# Mutating an antibody Fv against an iron-only hydrogenase system regulator

The target is a bacterial iron-only hydrogenase system regulator: MNRIGIIAIIIEENRESVAQVNAILSEYSELIHARMGVPNREKGIYVISLVVEVNNEQLGAITGRLGNLKGVTVKSMMTNKTY

The starting Fv, numbered sequentially along each chain: VH: DVQLQESGPSLVKPSQTLSLTCSVTGDSVTRRDWSWIRKFPGNRLEYMGFVFNDGDTYYNPSLKSRISITRDTSKNQYYLDLNSVTTEDTATYYCANLAKGYWGQGTLVTVSA VL: DIVLTQSPATLSVTPGNSVSLSCRASQSIENVLHWYQQKSHESPRLLIKYASTLMSGIPSRFSGSGSGTDFTLSINSVETEDFGMYFCQQSMTVLYTFGGGTKLEIK

Predicted complex (target, then binder):
């Protein structure tokens, strides 16, 4: 059973992590309904918002891999209702 | 079905720029990251870099001064430019999406005088 | 860079026998290790993702195991179409890297 939600990603001061974040999101692109990003390359800050539809295992995989990256902060907000 | 196809010259002279095209069908070049990988004689595979859906790039540090990966979203293609080639750049070049396991057929590029 | 070391370099086997191919990573890559087969004049074919997940359409005689730094690809009852090169590849971090390959050949 899937839940719909938001994953917020902030990438600070690590260009290598930007590439790794992009690679991870590409792997899970079928679960991402919408992506909005605000890059600020001058300040080395990338902010990404995702609308996702995932089960608990998929959520854990995505947020765990992203959160293990240097300079990357990940938060999620998920519906209580499943679909 | 997603298909990737490499095209470009099979022979390039030393010091010139190696330029290849990957044509993508069945998916959008703006939807995923798209990679270039090469296989040297002797079966060594080397990851060269990718272009991400927003146009951002990552390059293998060993190639960073010589490599450029670009795309043309209207043609649904992405490109490899490798400058100042030597005979050591002789390899089979593949376009790919590694996350999904999509690979082109590969194109052998020989660098010789 | 994460170095993947494959062994043996060449493995000779009689069809019907089983084999195991090794891939060792220079640092932990958790389970983010993938296996490819490449036959002469063909593109690499993805067999297994994430150490042990068999891709659709790949025969069940193929299996993968391992985590951290030590990984194994197993082929039970090798068939003649299985001969060729096998590569491991990690996507835990960029730069992505490949192993040097194991050539599986007829004994």
């Amino acid at each position: 059973m899937n839940r719909i939600g938001i994953i917020a990603i902030i990438i600070e001061e690590n260009r290598e992590s930007v590439a790794q974040v992009n690679a991870i999101l590409s792997e899970y692109s079928e679960l991402i309904h919408a992506r909005m990003g605000v890059p600020n390359r001058e300040k080395g800050i990338y902010v990404i918002s995702l609308v996702v539809e995932v089960n608990n295992e998929q959520l854990g995989a995505i947020t765990g891999r992203l959160g293990n990256l240097k300079g990357v902060t990940v938060k999620s907000m998920m519906t209580n209702k499943t679909y | 079905d997603v298909q990737l196809q490499e095209s470009g010259p099979s022979l390039v002279k030393p010091s010139q720029t190696l330029s290849l095209t990957c044509s993508v069908t069945g998916d959008s070049v703006t939807r995923r990251d798209w990679s270039w990988i090469r296989k040297f004689p002797g079966n060594r595979l080397e990851y060269m870099g990718f272009v991400f859906n927003d146009g951002d790039t990552y390059y293998n540090p060993s190639l960073k001064s010589r490599i450029s990966i670009t795309r043309d979203t209207s043609k649904n293609q992405y490109y490899l430019d490798l400058n100042s080639v030597t005979t050591e750049d002789t390899a089979t070049y593949y376009c790919a999406n590694l996350a999904k396991g999509y690979w082109g057929q590969g194109t052998l590029v020989t660098v010789s005088a | 860079d994460i170095v993947l070391t494959q062994s043996p370099a060449t493995l000779s086997v009689t069809p019907g026998n089983s084999v195991s191919l090794s891939c060792r990573a220079s640092q932990s890559i958790e389970n983010v290790l993938h296996w490819y087969q490449q036959k002469s004049h063909e593109s690499p074919r993805l067999l297994i993702k994430y150490a042990s997940t068999l891709m659709s359409g790949i025969p069940s005689r193929f299996s993968g195991s391992g985590s951290g730094t030590d990984f194994t690809l197993s082929i039970n009852s090798v068939e003649t179409e299985d001969f060729g090169m096998y590569f491991c590849q990690q996507s835990m971090t960029v730069l992505y890297t490949f192993g040097g390959g194991t050539k599986l050949e007829i004994k």

All structures and binding outcomes here are computed predictions, not measurements.

## Heavy-chain A99→H and light-chain T93→L

Heavy-chain A99, in CDR-H3, rests against target E27, and light-chain T93, in CDR-L3, against target Q20. Modelled with the target, this variant seems a stronger binder than the start and becomes the reference, the design that subsequent mutations build on. Both new residues keep the same partners. Larger side chains may cover them more fully, though neither mutation can be credited alone.

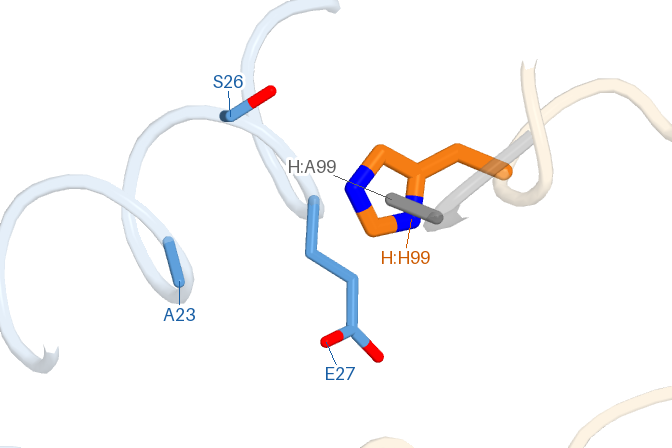
Heavy-chain A99→H beside target A23, S26 and E27, with the old side chain gray, the new one orange and target residues blue. Dashes in these pictures mark polar contacts in a single prediction; the text counts only contacts that most of the models share.

## Heavy-chain D33→R and light-chain L93→N

Heavy-chain D33, in CDR-H1, hydrogen-bonds to and packs against target S26, while light-chain L93 meets target Q20. These mutations are expected to lower affinity sharply, so the reference stands. The model cannot place the variant reliably. A long, positive arginine may not fit where aspartate does, or losing leucine's nonpolar surface may matter.

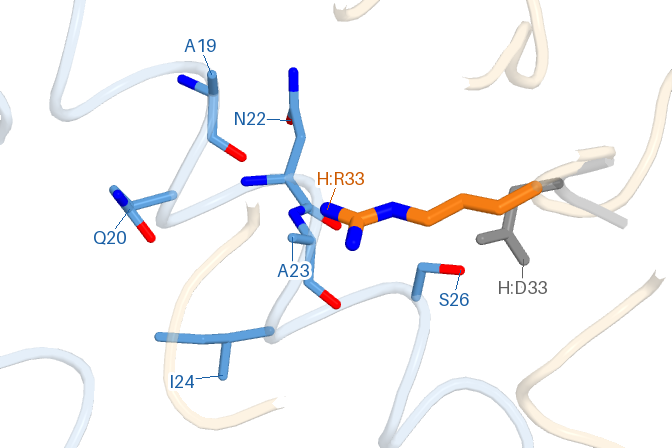
Heavy-chain D33→R overlaid on the reference pose, near target N22, A23 and S26.

## Heavy-chain F52→L and light-chain S91→E

Heavy-chain F52, in CDR-H2, lies against target S26, and light-chain S91 makes a backbone hydrogen bond to target R65. Against the reference, the pair is predicted to give a much poorer binder and is dropped. No dependable pose emerges. One possibility is that the new glutamate is repelled by nearby target E27.

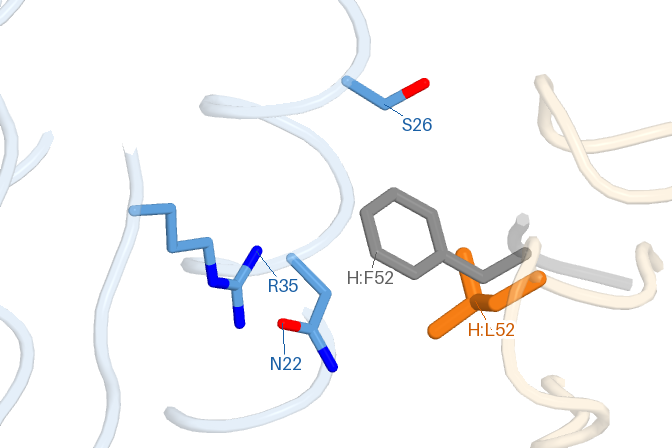
Heavy-chain F52→L overlaid on the reference pose, with target N22, S26 and R35.

## Heavy-chain F52→N and light-chain S91→G

The same residues, touching target S26 and R65 respectively, now become asparagine and glycine. The modelled change is roughly neutral for binding, and the reference stays. Heavy-chain N52 finds no lasting partner, and light-chain Y50 stops packing against target E27. Light-chain G91 keeps the bond to R65, since a backbone interaction needs no side chain.

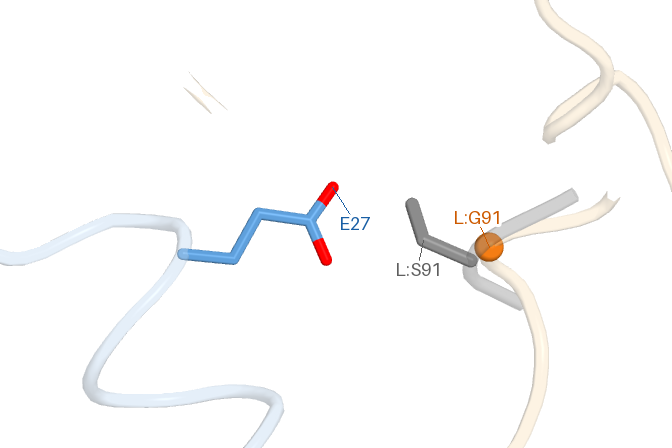
Light-chain S91→G near target E27.

## Heavy-chain N53→E and light-chain S91→G

Light-chain S91, bonded to target R65, again becomes glycine, this time alongside a mutation at heavy-chain N53, a CDR-H2 residue with no consistent target contact. Predicted binding is better, and this variant becomes the reference. The backbone bond persists and heavy-chain E53 gains no firm partner, so the contacts leave the gain unexplained.

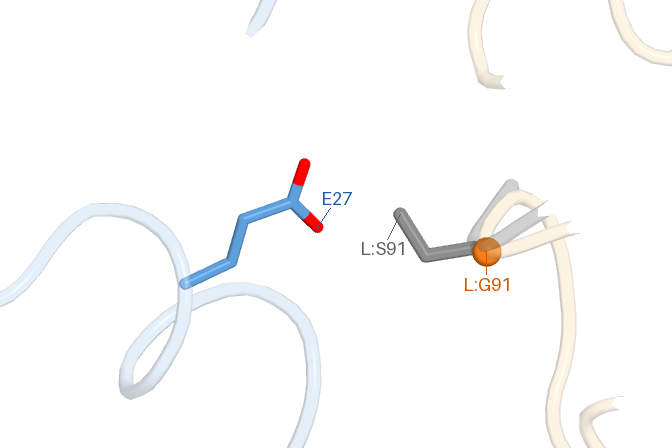
Light-chain S91→G and neighbouring target E27.

## Heavy-chain D33→T and light-chain G91→R

Heavy-chain D33 hydrogen-bonds to target S26, and light-chain G91 to target R65. In the model, this variant looks like a weaker binder and is set aside. Both bonds survive, and light-chain R91 even adds a salt bridge to target E27. However, heavy-chain F50 loses target A23, which light-chain V94 picks up, and light-chain L93 loses target Q20. Accommodating arginine may cost more packing than its charge repays.

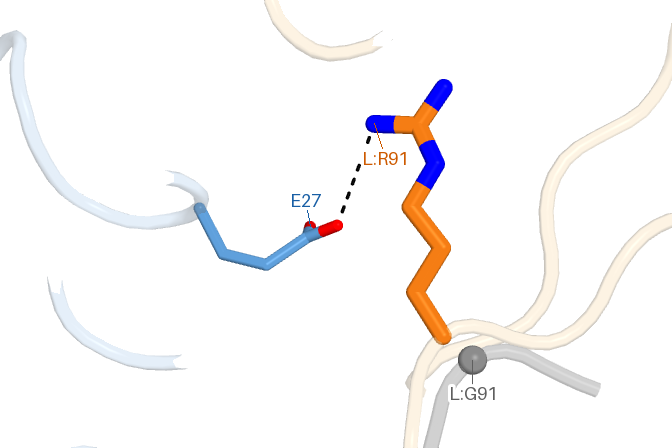
Light-chain G91→R beside target E27.

## Light-chain L93→K and Y96→H

In CDR-L3, L93 packs against target Q20 and Y96 grazes target A23. The mutations are expected to cut affinity substantially, and neither is kept. The pose becomes uncertain. Both make the loop more polar, which may suit this stretch of target helix poorly.

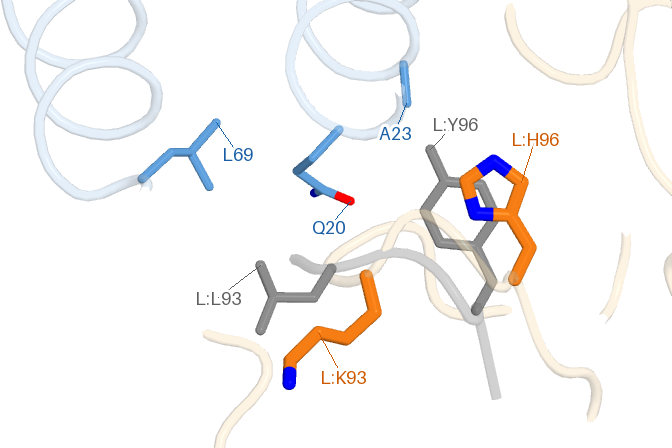
Light-chain L93→K and Y96→H with target Q20, A23 and L69.

## Heavy-chain D56→L and H99→Y

Heavy-chain D56, in CDR-H2, brushes target V18 and N22, while H99 sits against target S26 and E27. The prediction is a far poorer binder, so the reference holds. The model settles on no clear pose. Tyrosine may overfill a space that accepts alanine and histidine, although replacing aspartate with leucine could also be responsible.

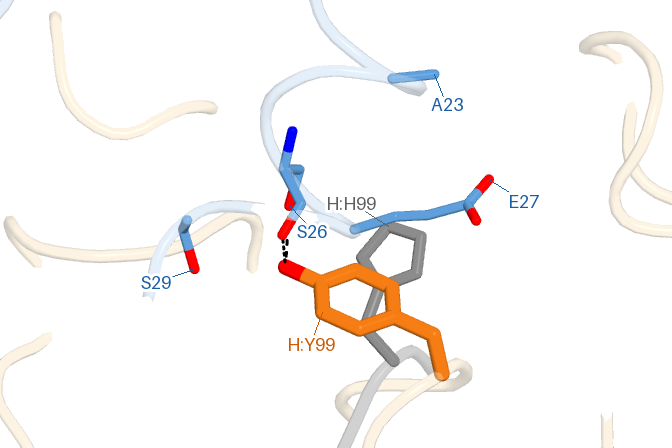
Heavy-chain H99→Y with target A23, S26, E27 and S29.

## Heavy-chain F52→N and light-chain L95→P

Heavy-chain F52 packs against target N22, S26 and R35, whereas light-chain L95 has no stable target contact. Together, the mutations are a predicted improvement for binding, and both enter the reference. Heavy-chain N52 only skims S26 and R35, and heavy-chain H99 loses S26, but light-chain V94 gains target A23. Proline makes no lasting contact itself. It may help by stiffening CDR-L3 and positioning its neighbour, though it is not tested alone.

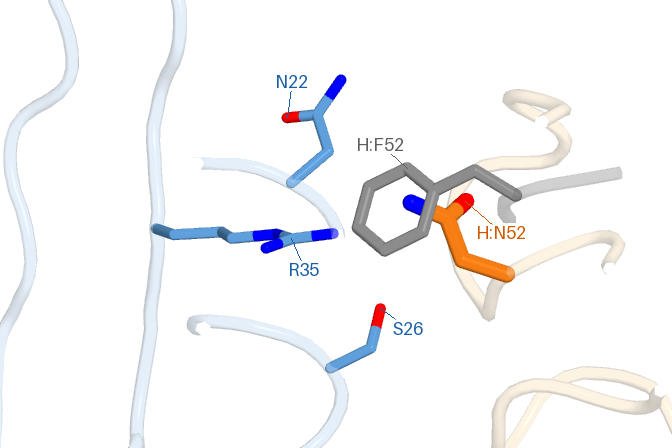
Heavy-chain F52→N with target N22, S26 and R35.

## Heavy-chain D33→A and E53→V

Heavy-chain D33 packs against target S26, and E53 just reaches target S29. Computed binding is worse than the reference's, and the variant is discarded. A33 retains only a faint contact with S26, which heavy-chain F50 now meets, while V53 still grazes S29. Thinner packing at position 33, or losing two negative charges near target R35, could account for this.

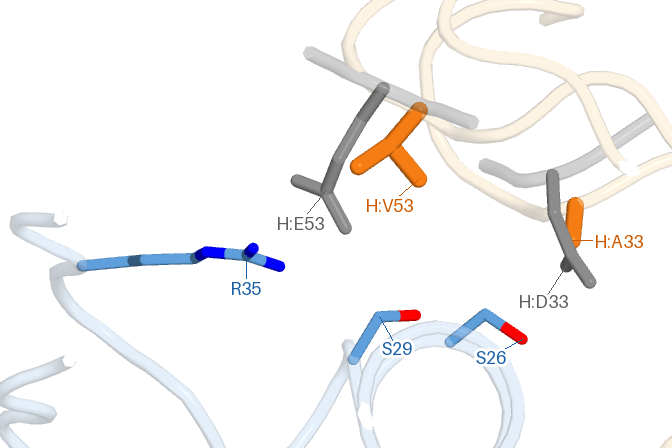
Heavy-chain D33→A and E53→V with target S26, S29 and R35.

## Light-chain Y50→R and Y96→T

Light-chain Y50, in CDR-L2, hydrogen-bonds to target E27, and Y96 lightly touches target A23. This variant appears a much weaker binder in the model and is not retained. T96 loses its contact, while R50 forms salt bridges with target E27 and E30, bonds to the E27 backbone and packs against target Y28. The pose shifts, bringing other new contacts, but heavy-chain R32 and K100 lose their bridges to E30, and heavy-chain F50 leaves A23. Arginine seems to compete for an acid that already has partners.

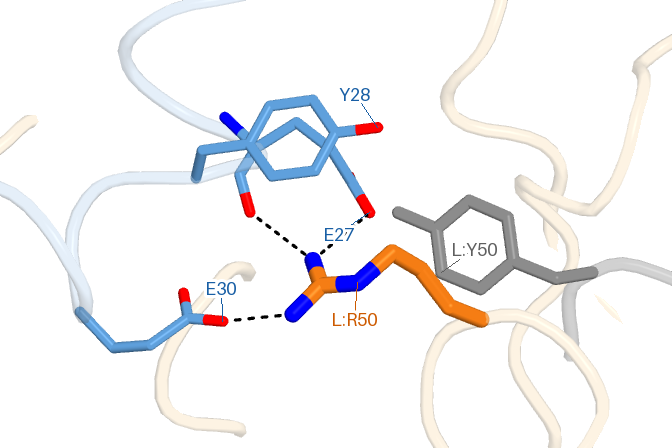
Light-chain Y50→R with target E27, Y28 and E30.

## Light-chain V32→I and G91→A

Both light-chain residues engage target R65, V32 in CDR-L1 by packing and G91 through its backbone. The mutations are expected to lower affinity greatly, leaving the reference in place. Both contacts remain and heavy-chain H99 regains target S26, so the contacts do not explain the drop.

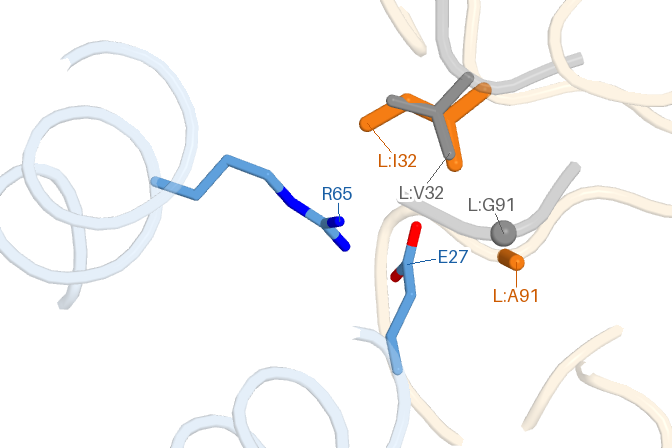
Light-chain G91→A and V32→I with target E27 and R65.

## Heavy-chain K100→S and light-chain G91→S

Heavy-chain K100, in CDR-H3, packs against target E30 and forms a salt bridge with it, while light-chain G91 bonds to target R65. The pair is predicted to leave a poorer binder and is dropped. Light-chain S91 keeps its backbone bond and adds a hydrogen bond to target E27, but heavy-chain S100, short and uncharged, loses E30. The missing salt bridge is a likely cost.

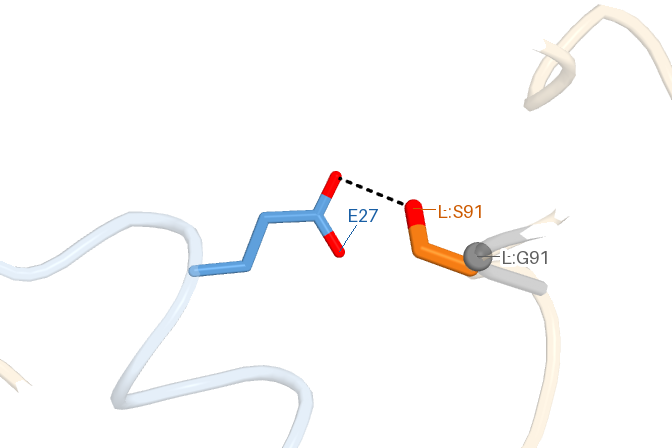
Light-chain G91→S beside target E27.

## Heavy-chain N52→L and light-chain L93→T

Heavy-chain N52 skims target S26 and R35, and light-chain L93 packs against target Q20. The modelled result is a setback for binding, so neither mutation is kept. Heavy-chain L52 meets target N22 and light-chain V94 gains target A19, but light-chain T93 only grazes Q20, and light-chain V32 loses target R65. Looser packing at Q20 and R65 plausibly outweighs the additions.

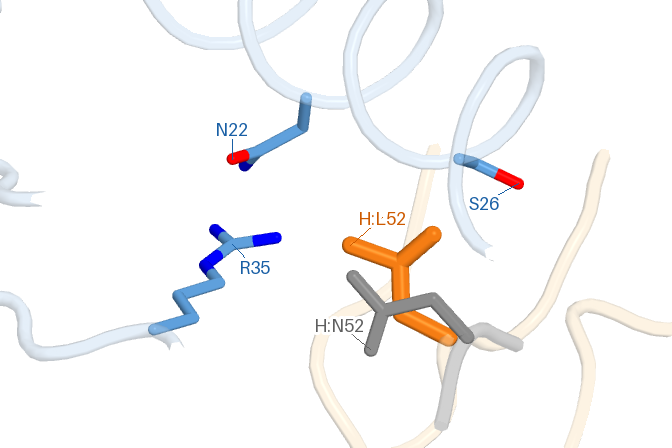
Heavy-chain N52→L with target N22, S26 and R35.

## Light-chain Y50→V and V94→K

Light-chain Y50 hydrogen-bonds to target E27. V94 packs against target Q20 and A23 and also makes a backbone hydrogen bond to Q20. Computed binding is far worse, and the reference is unchanged. The model finds no reliable placement. Valine cannot replace tyrosine's hydroxyl, and a long, charged lysine probably suits the small, nonpolar A23 poorly.

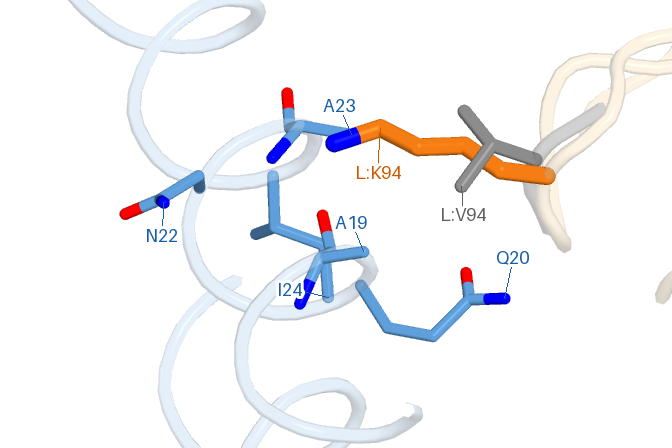
Light-chain V94→K overlaid on the reference pose, near target A19, Q20 and A23.

## What the predictions favor

The best design carries heavy-chain F52→N, N53→E and A99→H with light-chain S91→G, T93→L and L95→P. It is predicted to bind far better than the start, with moderate confidence in its interface.

Its sequence: VH: DVQLQESGPSLVKPSQTLSLTCSVTGDSVTRRDWSWIRKFPGNRLEYMGFVNEDGDTYYNPSLKSRISITRDTSKNQYYLDLNSVTTEDTATYYCANLHKGYWGQGTLVTVSA VL: DIVLTQSPATLSVTPGNSVSLSCRASQSIENVLHWYQQKSHESPRLLIKYASTLMSGIPSRFSGSGSGTDFTLSINSVETEDFGMYFCQQGMLVPYTFGGGTKLEIK

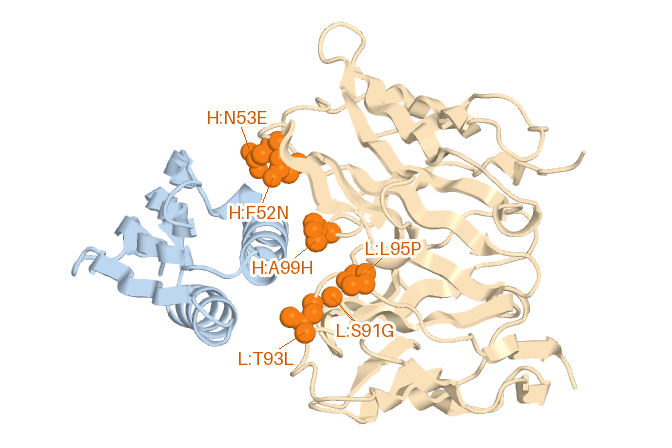
The final complex, with the target pale blue, the binder pale orange and side chains that differ from the start as orange spheres.

Because mutations come in pairs, preferences at single positions are inferences. Along the target's helix, the predictions favor nonpolar packing: heavy-chain Y58 on A19, heavy-chain F50 on A23, light-chain L93 on Q20, and light-chain V94 on both Q20 and A23. Heavy-chain D33 covers target S26.

Target E27 pairs with the hydroxyl of light-chain Y50 and the modest ring of heavy-chain H99. Target E30 takes positive charge from heavy-chain R32 and K100, while target R35 takes negative charge from heavy-chain D54. Target R65 is held by packing from light-chain V32 and M92 and by backbone bonds from light-chain G91 and M92.

The predictions favor preserving this arrangement, with glycine at light-chain 91 and proline at light-chain 95. They disfavor making light-chain 93 or 94 polar or charged, replacing light-chain Y50, shortening heavy-chain K100, and adding arginines whose new salt bridges come at the expense of existing contacts.